The target was the Zn-finger domain of a CDGSH type-containing protein from Actinomycetes.

Target sequence: MTSIITPYEDGPLIVRGDFELRTPEGEPIDAARDTIALCRCGRSADKPFCDGTHKTFRFKAGTGRDHPPARPGDPQDA

Starting antibody Fv, with VH and VL each numbered sequentially: VH: QVQLVQSGAEVKKPGASVKVSCKAFGYFSTYIRTHWVRQAPGQGLEWVGWIRLYNGETNYAQKFQGRVTMTRDTSISTAYMELSRLRSDDTAVYYCARREFYPDLTLIWGQGTMVTVSS VL: DIQMTQSPSSVSASVGDRVTIACRASESIDTYLNWYQQRPGKAPQLLIYAADGLQSGVPSRFSGSGSGTDFTLTINSLQPEDFATYYCQQWNLNSWTFGGGTKLEIK

The two are predicted to dock like this:
């Protein structure tokens, strides 16, 4: 039973494999798929799922492997 | 992928109400909103509102406030749109639509439900 | 509600022409703007998402541009299958608004 979570640069968390999504109260969140995209940018209109909103305001976030210099105008200070 | 199947065509008199259903099949989530959009014959697309199935949260276009009610039955994965106090300019095809899971951001549309309002 | 003004309402053009369709929002919507193609009797099909993102399977002769309030859809070298009605759609905030549509007709 393996769940793989991959953070995409400037984008969502991709979850694959054998997993459950639950609210903080423990209620199931239905996904009916073995591969899903979770919002990382905080602005999806269909949370917890990514709806592509990260692209509309130039959301910036790394993958955890690379720590490039912050670009001017990025919403994150690094 | 998700598939959306809507209830059949309706003929109504002015002043009546109509309730259209939209059942989801396949891979989807009740956390992703179901939108309702209508199109009068020969006219453009008009957004009516959305409902989030898991909690029943809604948002209606200002034009339809007070006349539209969206409900759901999560046990059968079905959204409903009810439009009251019908008038002839409510004659339209009513569609439900849902966004696919990222990265495929296309909209999946139901087949449409023709609602005809006539004396 | 955000209002979307789309122009022109119709355009006549020939195969091989370039056509530009404009869409203006009543307030800034950043790049929360999609373009759809609708053929008669069919549901709308997504062409461009987030102002300039070409949807998979859409020919490269379609392109979108703009941000804020002013947006354009450009169709280079029109093909026979491109004669349809085109809609812009904002999806900023909690609501959708469609433009009035642009009917593209063969000259």

No experiment stands behind the structures or binding outcomes reported here; all are predictions.

The substitution VH p.Ile32Pro was predicted to underperform the template (the best design so far, here the starting Fv). In CDR-H1, Ile32 had rested against target Asp46 and Phe49, whereas the variant could not be placed reliably on the target. Proline lacks a backbone NH and restricts the main chain, so it may have distorted the loop as well as removing a branched hydrophobic side chain.

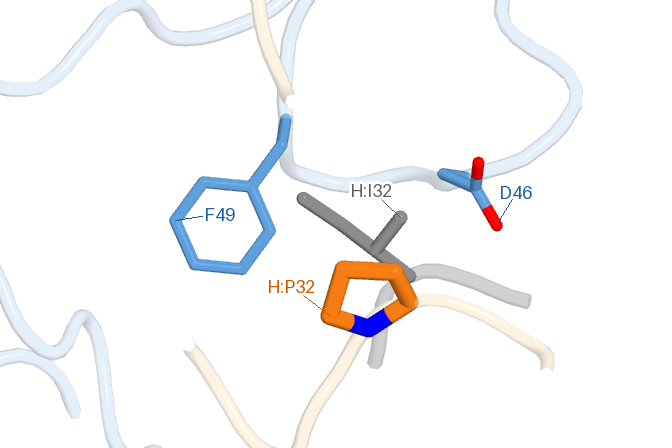
VH p.Ile32Pro with target Asp46 and Phe49, showing the old side chain in gray, the new one in orange and target residues in blue. Dashes in these pictures mark polar contacts in a single prediction; only those that persist from model to model count as bonds in the text.

The VH p.Tyr27Pro + p.Phe101Tyr variant was expected to bind more strongly than the template. In CDR-H1, Tyr27 had lain against target Ala32 and Arg33; Pro27 kept the Ala32 contact and formed a backbone hydrogen bond to that arginine. In CDR-H3, Tyr101 retained the phenylalanine's packing with target Arg33 and Phe49, reached Ile36, and hydrogen-bonded to the Ala31 backbone, presumably through its added hydroxyl. Either change could have contributed, and both entered the template.

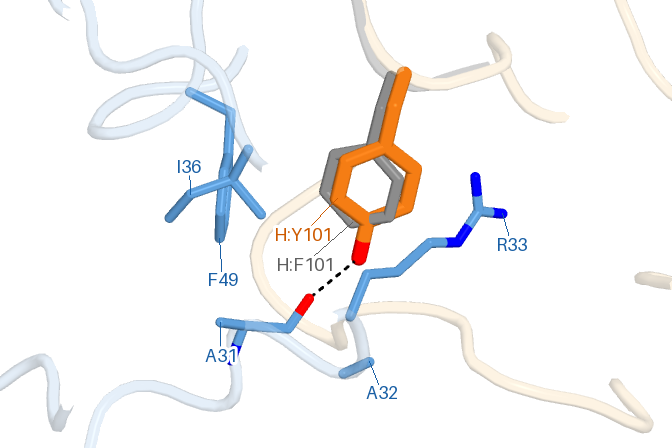
VH p.Phe101Tyr with target Ala31, Arg33, Ile36 and Phe49.

Carrying VH p.Pro27Tyr + p.Ile32Pro, the Fv was modelled as a far weaker binder than the template. Pro27 had engaged target Ala32 and Arg33, and Ile32 had met Asp46 and Phe49, but no dependable complex emerged after the change. This echoed the earlier result for proline at VH position 32, perhaps compounded by the return to Tyr27.

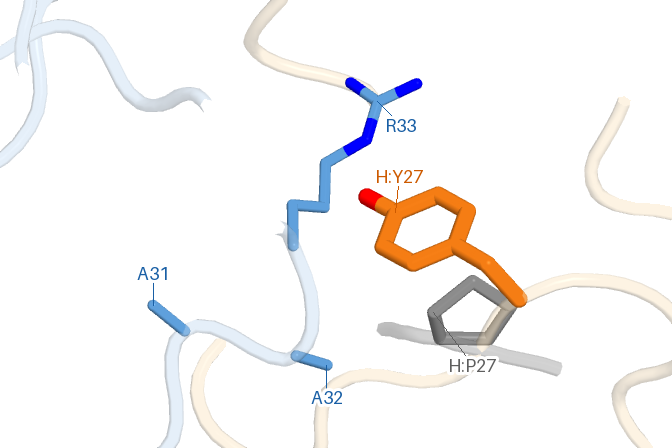
VH p.Pro27Tyr with target Ala31, Ala32 and Arg33.

Introduced into the template, VH p.Arg33Tyr + p.Arg52Ile severely compromised the predicted affinity. These arginines, in CDR-H1 and CDR-H2, had each formed a salt bridge with target Asp46 and a hydrogen bond to the Ala45 backbone. The variant had no well-defined binding mode. Neither replacement is charged, which suggested that Asp46 needed a cationic partner, although the roles of the two arginines were not separated.

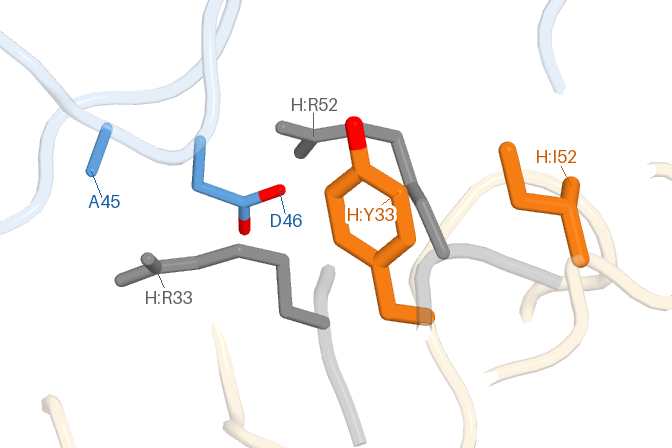
VH p.Arg33Tyr + p.Arg52Ile with target Ala45 and Asp46.

The set VH p.Thr30Ser + VL p.Ala50Arg ranked below the template in predicted binding. VH Ser30 preserved the threonine's hydrogen bonds to target Asp30 but, lacking its methyl group, no longer packed there. In CDR-L2, Ala50 had only grazed target Thr56, whereas Arg50 brought a positive charge near target Lys55. VL Thr31 and Trp91 also lost their contacts with Thr56. Charge repulsion, reduced packing or both may have been responsible.

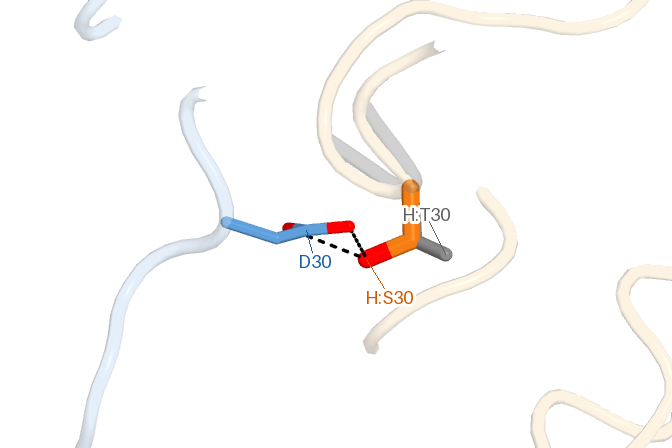
VH p.Thr30Ser with target Asp30.

The VH p.Ser29Arg variant was computed to bind much more weakly than the template. Ser29, in CDR-H1, had hydrogen-bonded to both the backbone and side chain of target Asp30 while fitting against Phe49. With arginine, the Fv's position became uncertain. Although its charge complements aspartate, arginine was probably too long for a site suited to a small hydroxyl side chain.

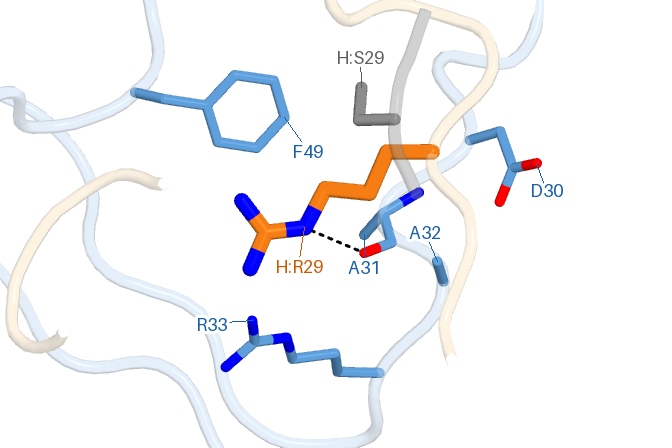
VH p.Ser29Arg with target Asp30 through Arg33 and Phe49.

With VL p.Gly53Asp, the Fv was predicted to be a stronger binder than the template. Gly53, in CDR-L2, had made no persistent target contact, whereas Asp53 lay against target Lys55 and formed a salt bridge with it. VH Tyr102 gave up its contact with that lysine, a loss that the new charge pair apparently outweighed. VL Asp53 was carried forward.

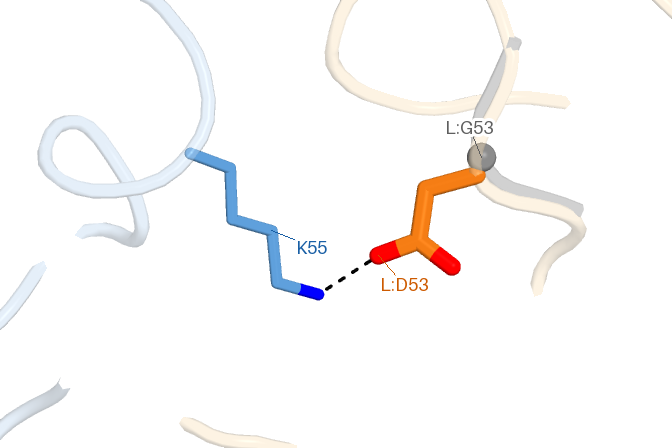
VL p.Gly53Asp with target Lys55.

Introducing VH p.Tyr101Gln sharply reduced the modelled affinity. Glutamine still touched target Arg33 and Phe49 but lacked the tyrosine's hydrogen bond to the Ala31 backbone and its contact with Ile36. In addition, VH Pro27 disengaged from target Arg33, and VH Tyr102 from target Gly52. A rigid aromatic ring may therefore have supported the neighbouring contacts in a way that a flexible amide could not.

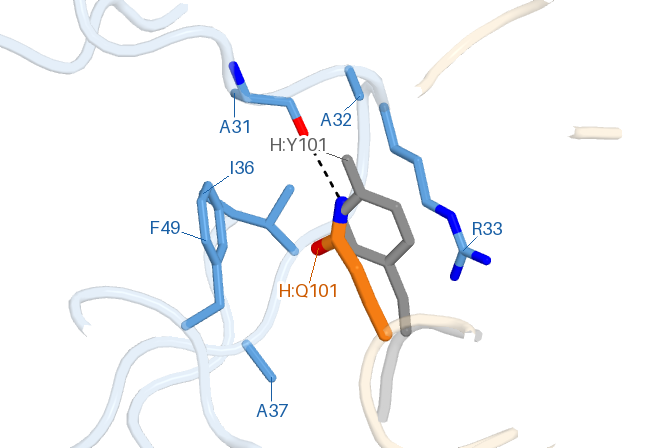
VH p.Tyr101Gln with target Ala31, Arg33, Ile36 and Phe49.

The pair VH p.Ser29Pro + VL p.Tyr32Phe was predicted to fall far short of the template. VH Ser29 had hydrogen-bonded to target Asp30, while VL Tyr32, in CDR-L1, had packed against the helical target residues Thr53 and Thr56 and hydrogen-bonded to the latter. No reliable arrangement was found for the variant. Each substitution removed a hydroxyl, and proline may also have strained CDR-H1, so the cause remained unassigned.

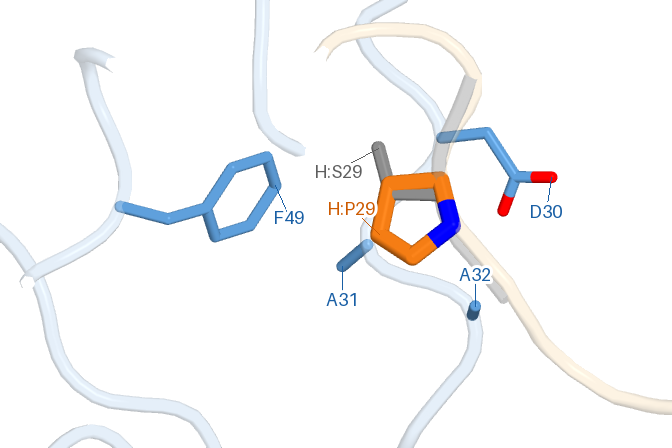
VH p.Ser29Pro with target Asp30, Ala31, Ala32 and Phe49.

The VH p.Phe28Tyr + VL p.Tyr49Pro variant showed much weaker computed binding than the template. VH residue 28 only brushed target Asp30 and Ala32 with either ring. The framework residue VL Tyr49 had hydrogen-bonded to the target Asp51 backbone and rested on Gly52, and proline did neither. Also lost were the VH Pro27 hydrogen bond and VH Glu100 salt bridge to target Arg33, and the packing of VH Arg33 against target Asp46. Proline seemed the likelier cause but was not tested alone.

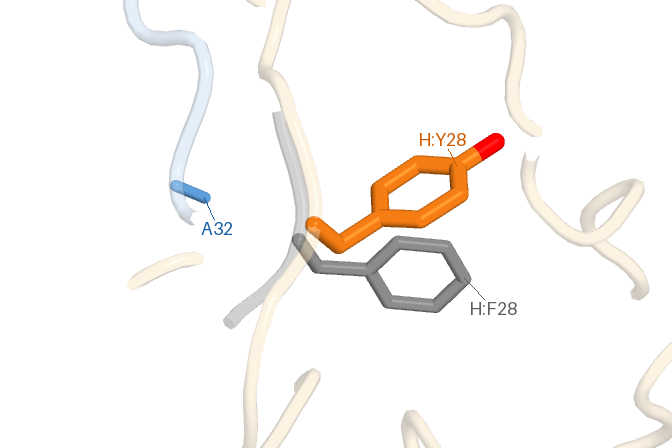
VH p.Phe28Tyr with target Ala32.

Carrying only VH p.Pro27Tyr, the Fv was expected to be a weaker binder than the template. Tyrosine maintained the packing against target Ala32 and Arg33 but not the backbone hydrogen bond to the arginine, which also lost its salt bridge with VH Glu100. A new contact between VL Trp91 and target Thr53 evidently did not compensate. This isolated a benefit of Pro27, whose ring may have held the backbone in a shape suited to hydrogen bonding.

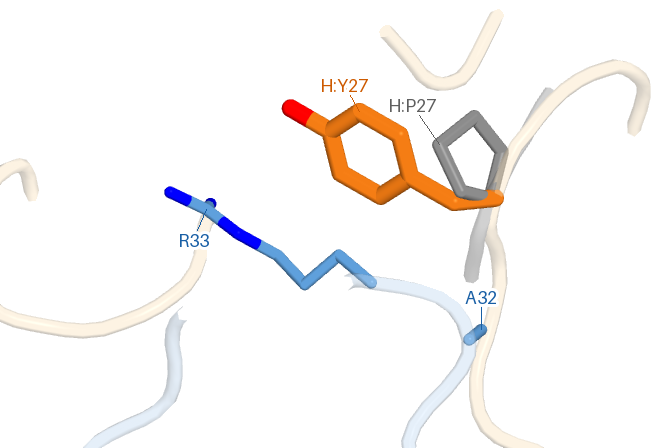
VH p.Pro27Tyr with target Ala32 and Arg33.

Placed in the template, VH p.Arg99Leu + p.Tyr102Gly greatly lowered the predicted affinity. In CDR-H3, Arg99 had scarcely reached target Asp51, whereas Tyr102 had nestled among target Pro12, Ala37, Cys50, Gly52 and His54. The variant gave no trustworthy complex. Removing the ring probably left that site empty, although leucine may also have contributed.

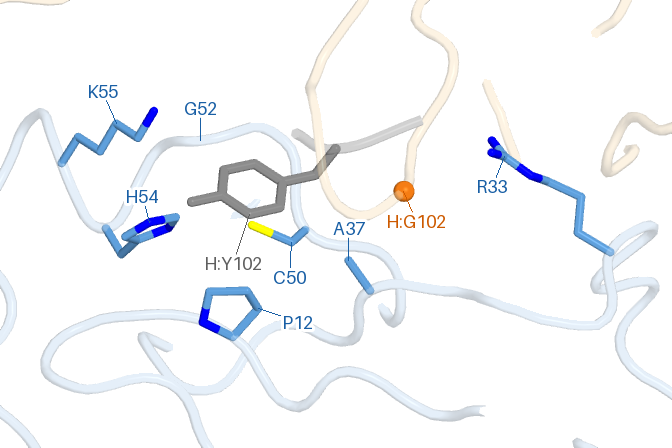
VH p.Tyr102Gly with target Pro12, Ala37, Cys50, Gly52 and His54.

The set VH p.Pro27Tyr + p.Thr30Asn was predicted to underperform the template by a wide margin. Tyr27 kept target Ala32 but lost target Arg33, and Asn30 held none of the threonine's hydrogen bonds or packing with target Asp30. Neighbouring VH Ser29 also lost packing and a hydrogen bond to that aspartate. Because the decline exceeded that for p.Pro27Tyr alone, asparagine probably added to the damage by unsettling the hydroxyl network around Asp30.

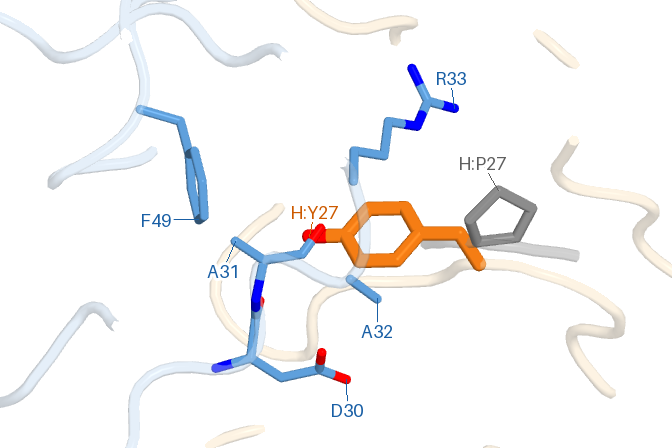
VH p.Pro27Tyr with target Asp30 through Arg33 and Phe49.

The VH p.Pro27Tyr + p.Tyr102Gly variant was expected to bind far more weakly than the template. Pro27 had held target Ala32 and Arg33, and Tyr102 had filled the site around target Cys50, but the new contacts could not be resolved. Since p.Pro27Tyr alone had left a defined complex, the further loss pointed to the missing ring or the added flexibility of glycine.

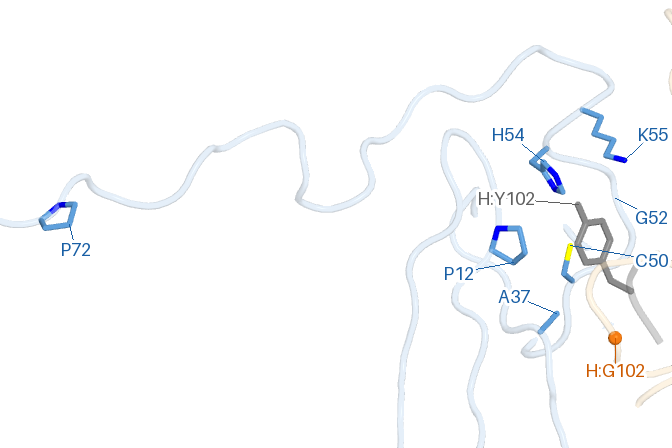
VH p.Tyr102Gly with target Pro12, Ala37, Cys50, His54 and Lys55.

With VL p.Thr31Ser + p.Tyr32His, the Fv was modelled as a stronger binder than the template. In CDR-L1, Ser31 packed against target Thr56 in place of the threonine's hydrogen bond to its backbone. His32 kept the tyrosine's hydrogen bond and packing with Thr56 but left target Thr53, which VL Trp91 now touched. These exchanges did not clearly explain the gain. Both substitutions were retained.

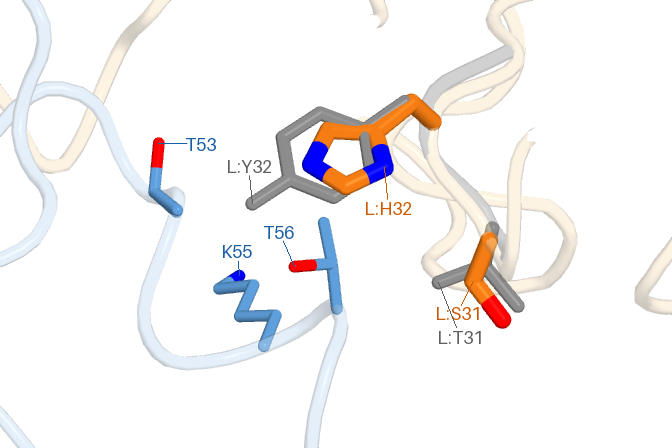
VL p.Thr31Ser + p.Tyr32His with target Thr53, Lys55 and Thr56.

Introduced together, VH p.Ser29Tyr + p.Thr30His markedly impaired the computed affinity. Both original residues had hydrogen-bonded to and packed against target Asp30, and the variant had no consistent orientation. The two rings were probably too bulky for this closely fitted part of CDR-H1.

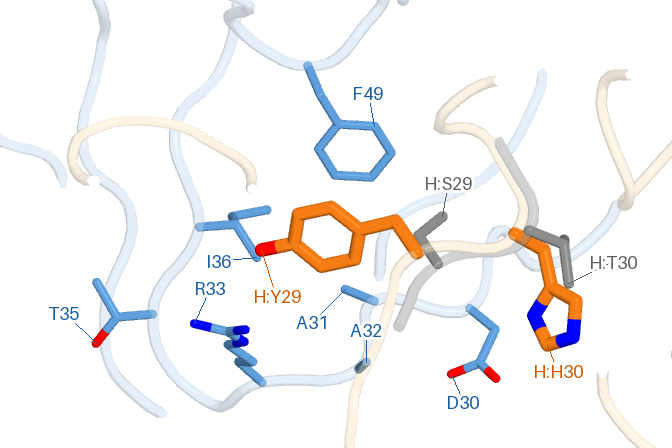
VH p.Ser29Tyr + p.Thr30His with target Asp30 through Arg33, Ile36 and Phe49.

The best design carried VH p.Tyr27Pro + p.Phe101Tyr and VL p.Thr31Ser + p.Tyr32His + p.Gly53Asp. It ranked far above the starting Fv in predicted binding, and its interface was modelled with confidence.

Its sequence: VH: QVQLVQSGAEVKKPGASVKVSCKAFGPFSTYIRTHWVRQAPGQGLEWVGWIRLYNGETNYAQKFQGRVTMTRDTSISTAYMELSRLRSDDTAVYYCARREYYPDLTLIWGQGTMVTVSS VL: DIQMTQSPSSVSASVGDRVTIACRASESIDSHLNWYQQRPGKAPQLLIYAADDLQSGVPSRFSGSGSGTDFTLTINSLQPEDFATYYCQQWNLNSWTFGGGTKLEIK

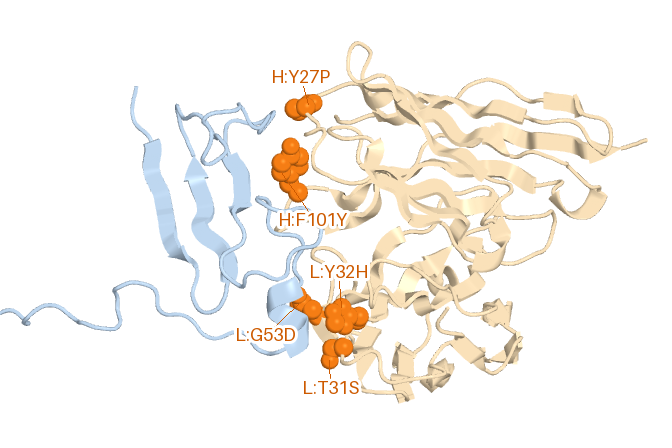
The final complex, with the target in pale blue, the Fv in pale orange and side chains that differ from the start as orange spheres.

Overall, the predictions favored small hydroxyl residues, VH Ser29 and Thr30, at target Asp30, and positive charge, from VH Arg33 and Arg52, at target Asp46. They favored VH Pro27 beside target Arg33, and tyrosines at VH 101 and 102 to cover the surfaces around target Phe49 and Cys50. In VL, they preferred the acidic Asp53 opposite target Lys55 and the compact polar pair Ser31 and His32 at target Thr56. They argued against bulk at VH 29 and 30, loss of either CDR-H3 tyrosine ring, and proline at VH 32. On the evidence of combined substitutions only, proline at VH 29 or VL 49 and positive charge near target Lys55 were also best avoided.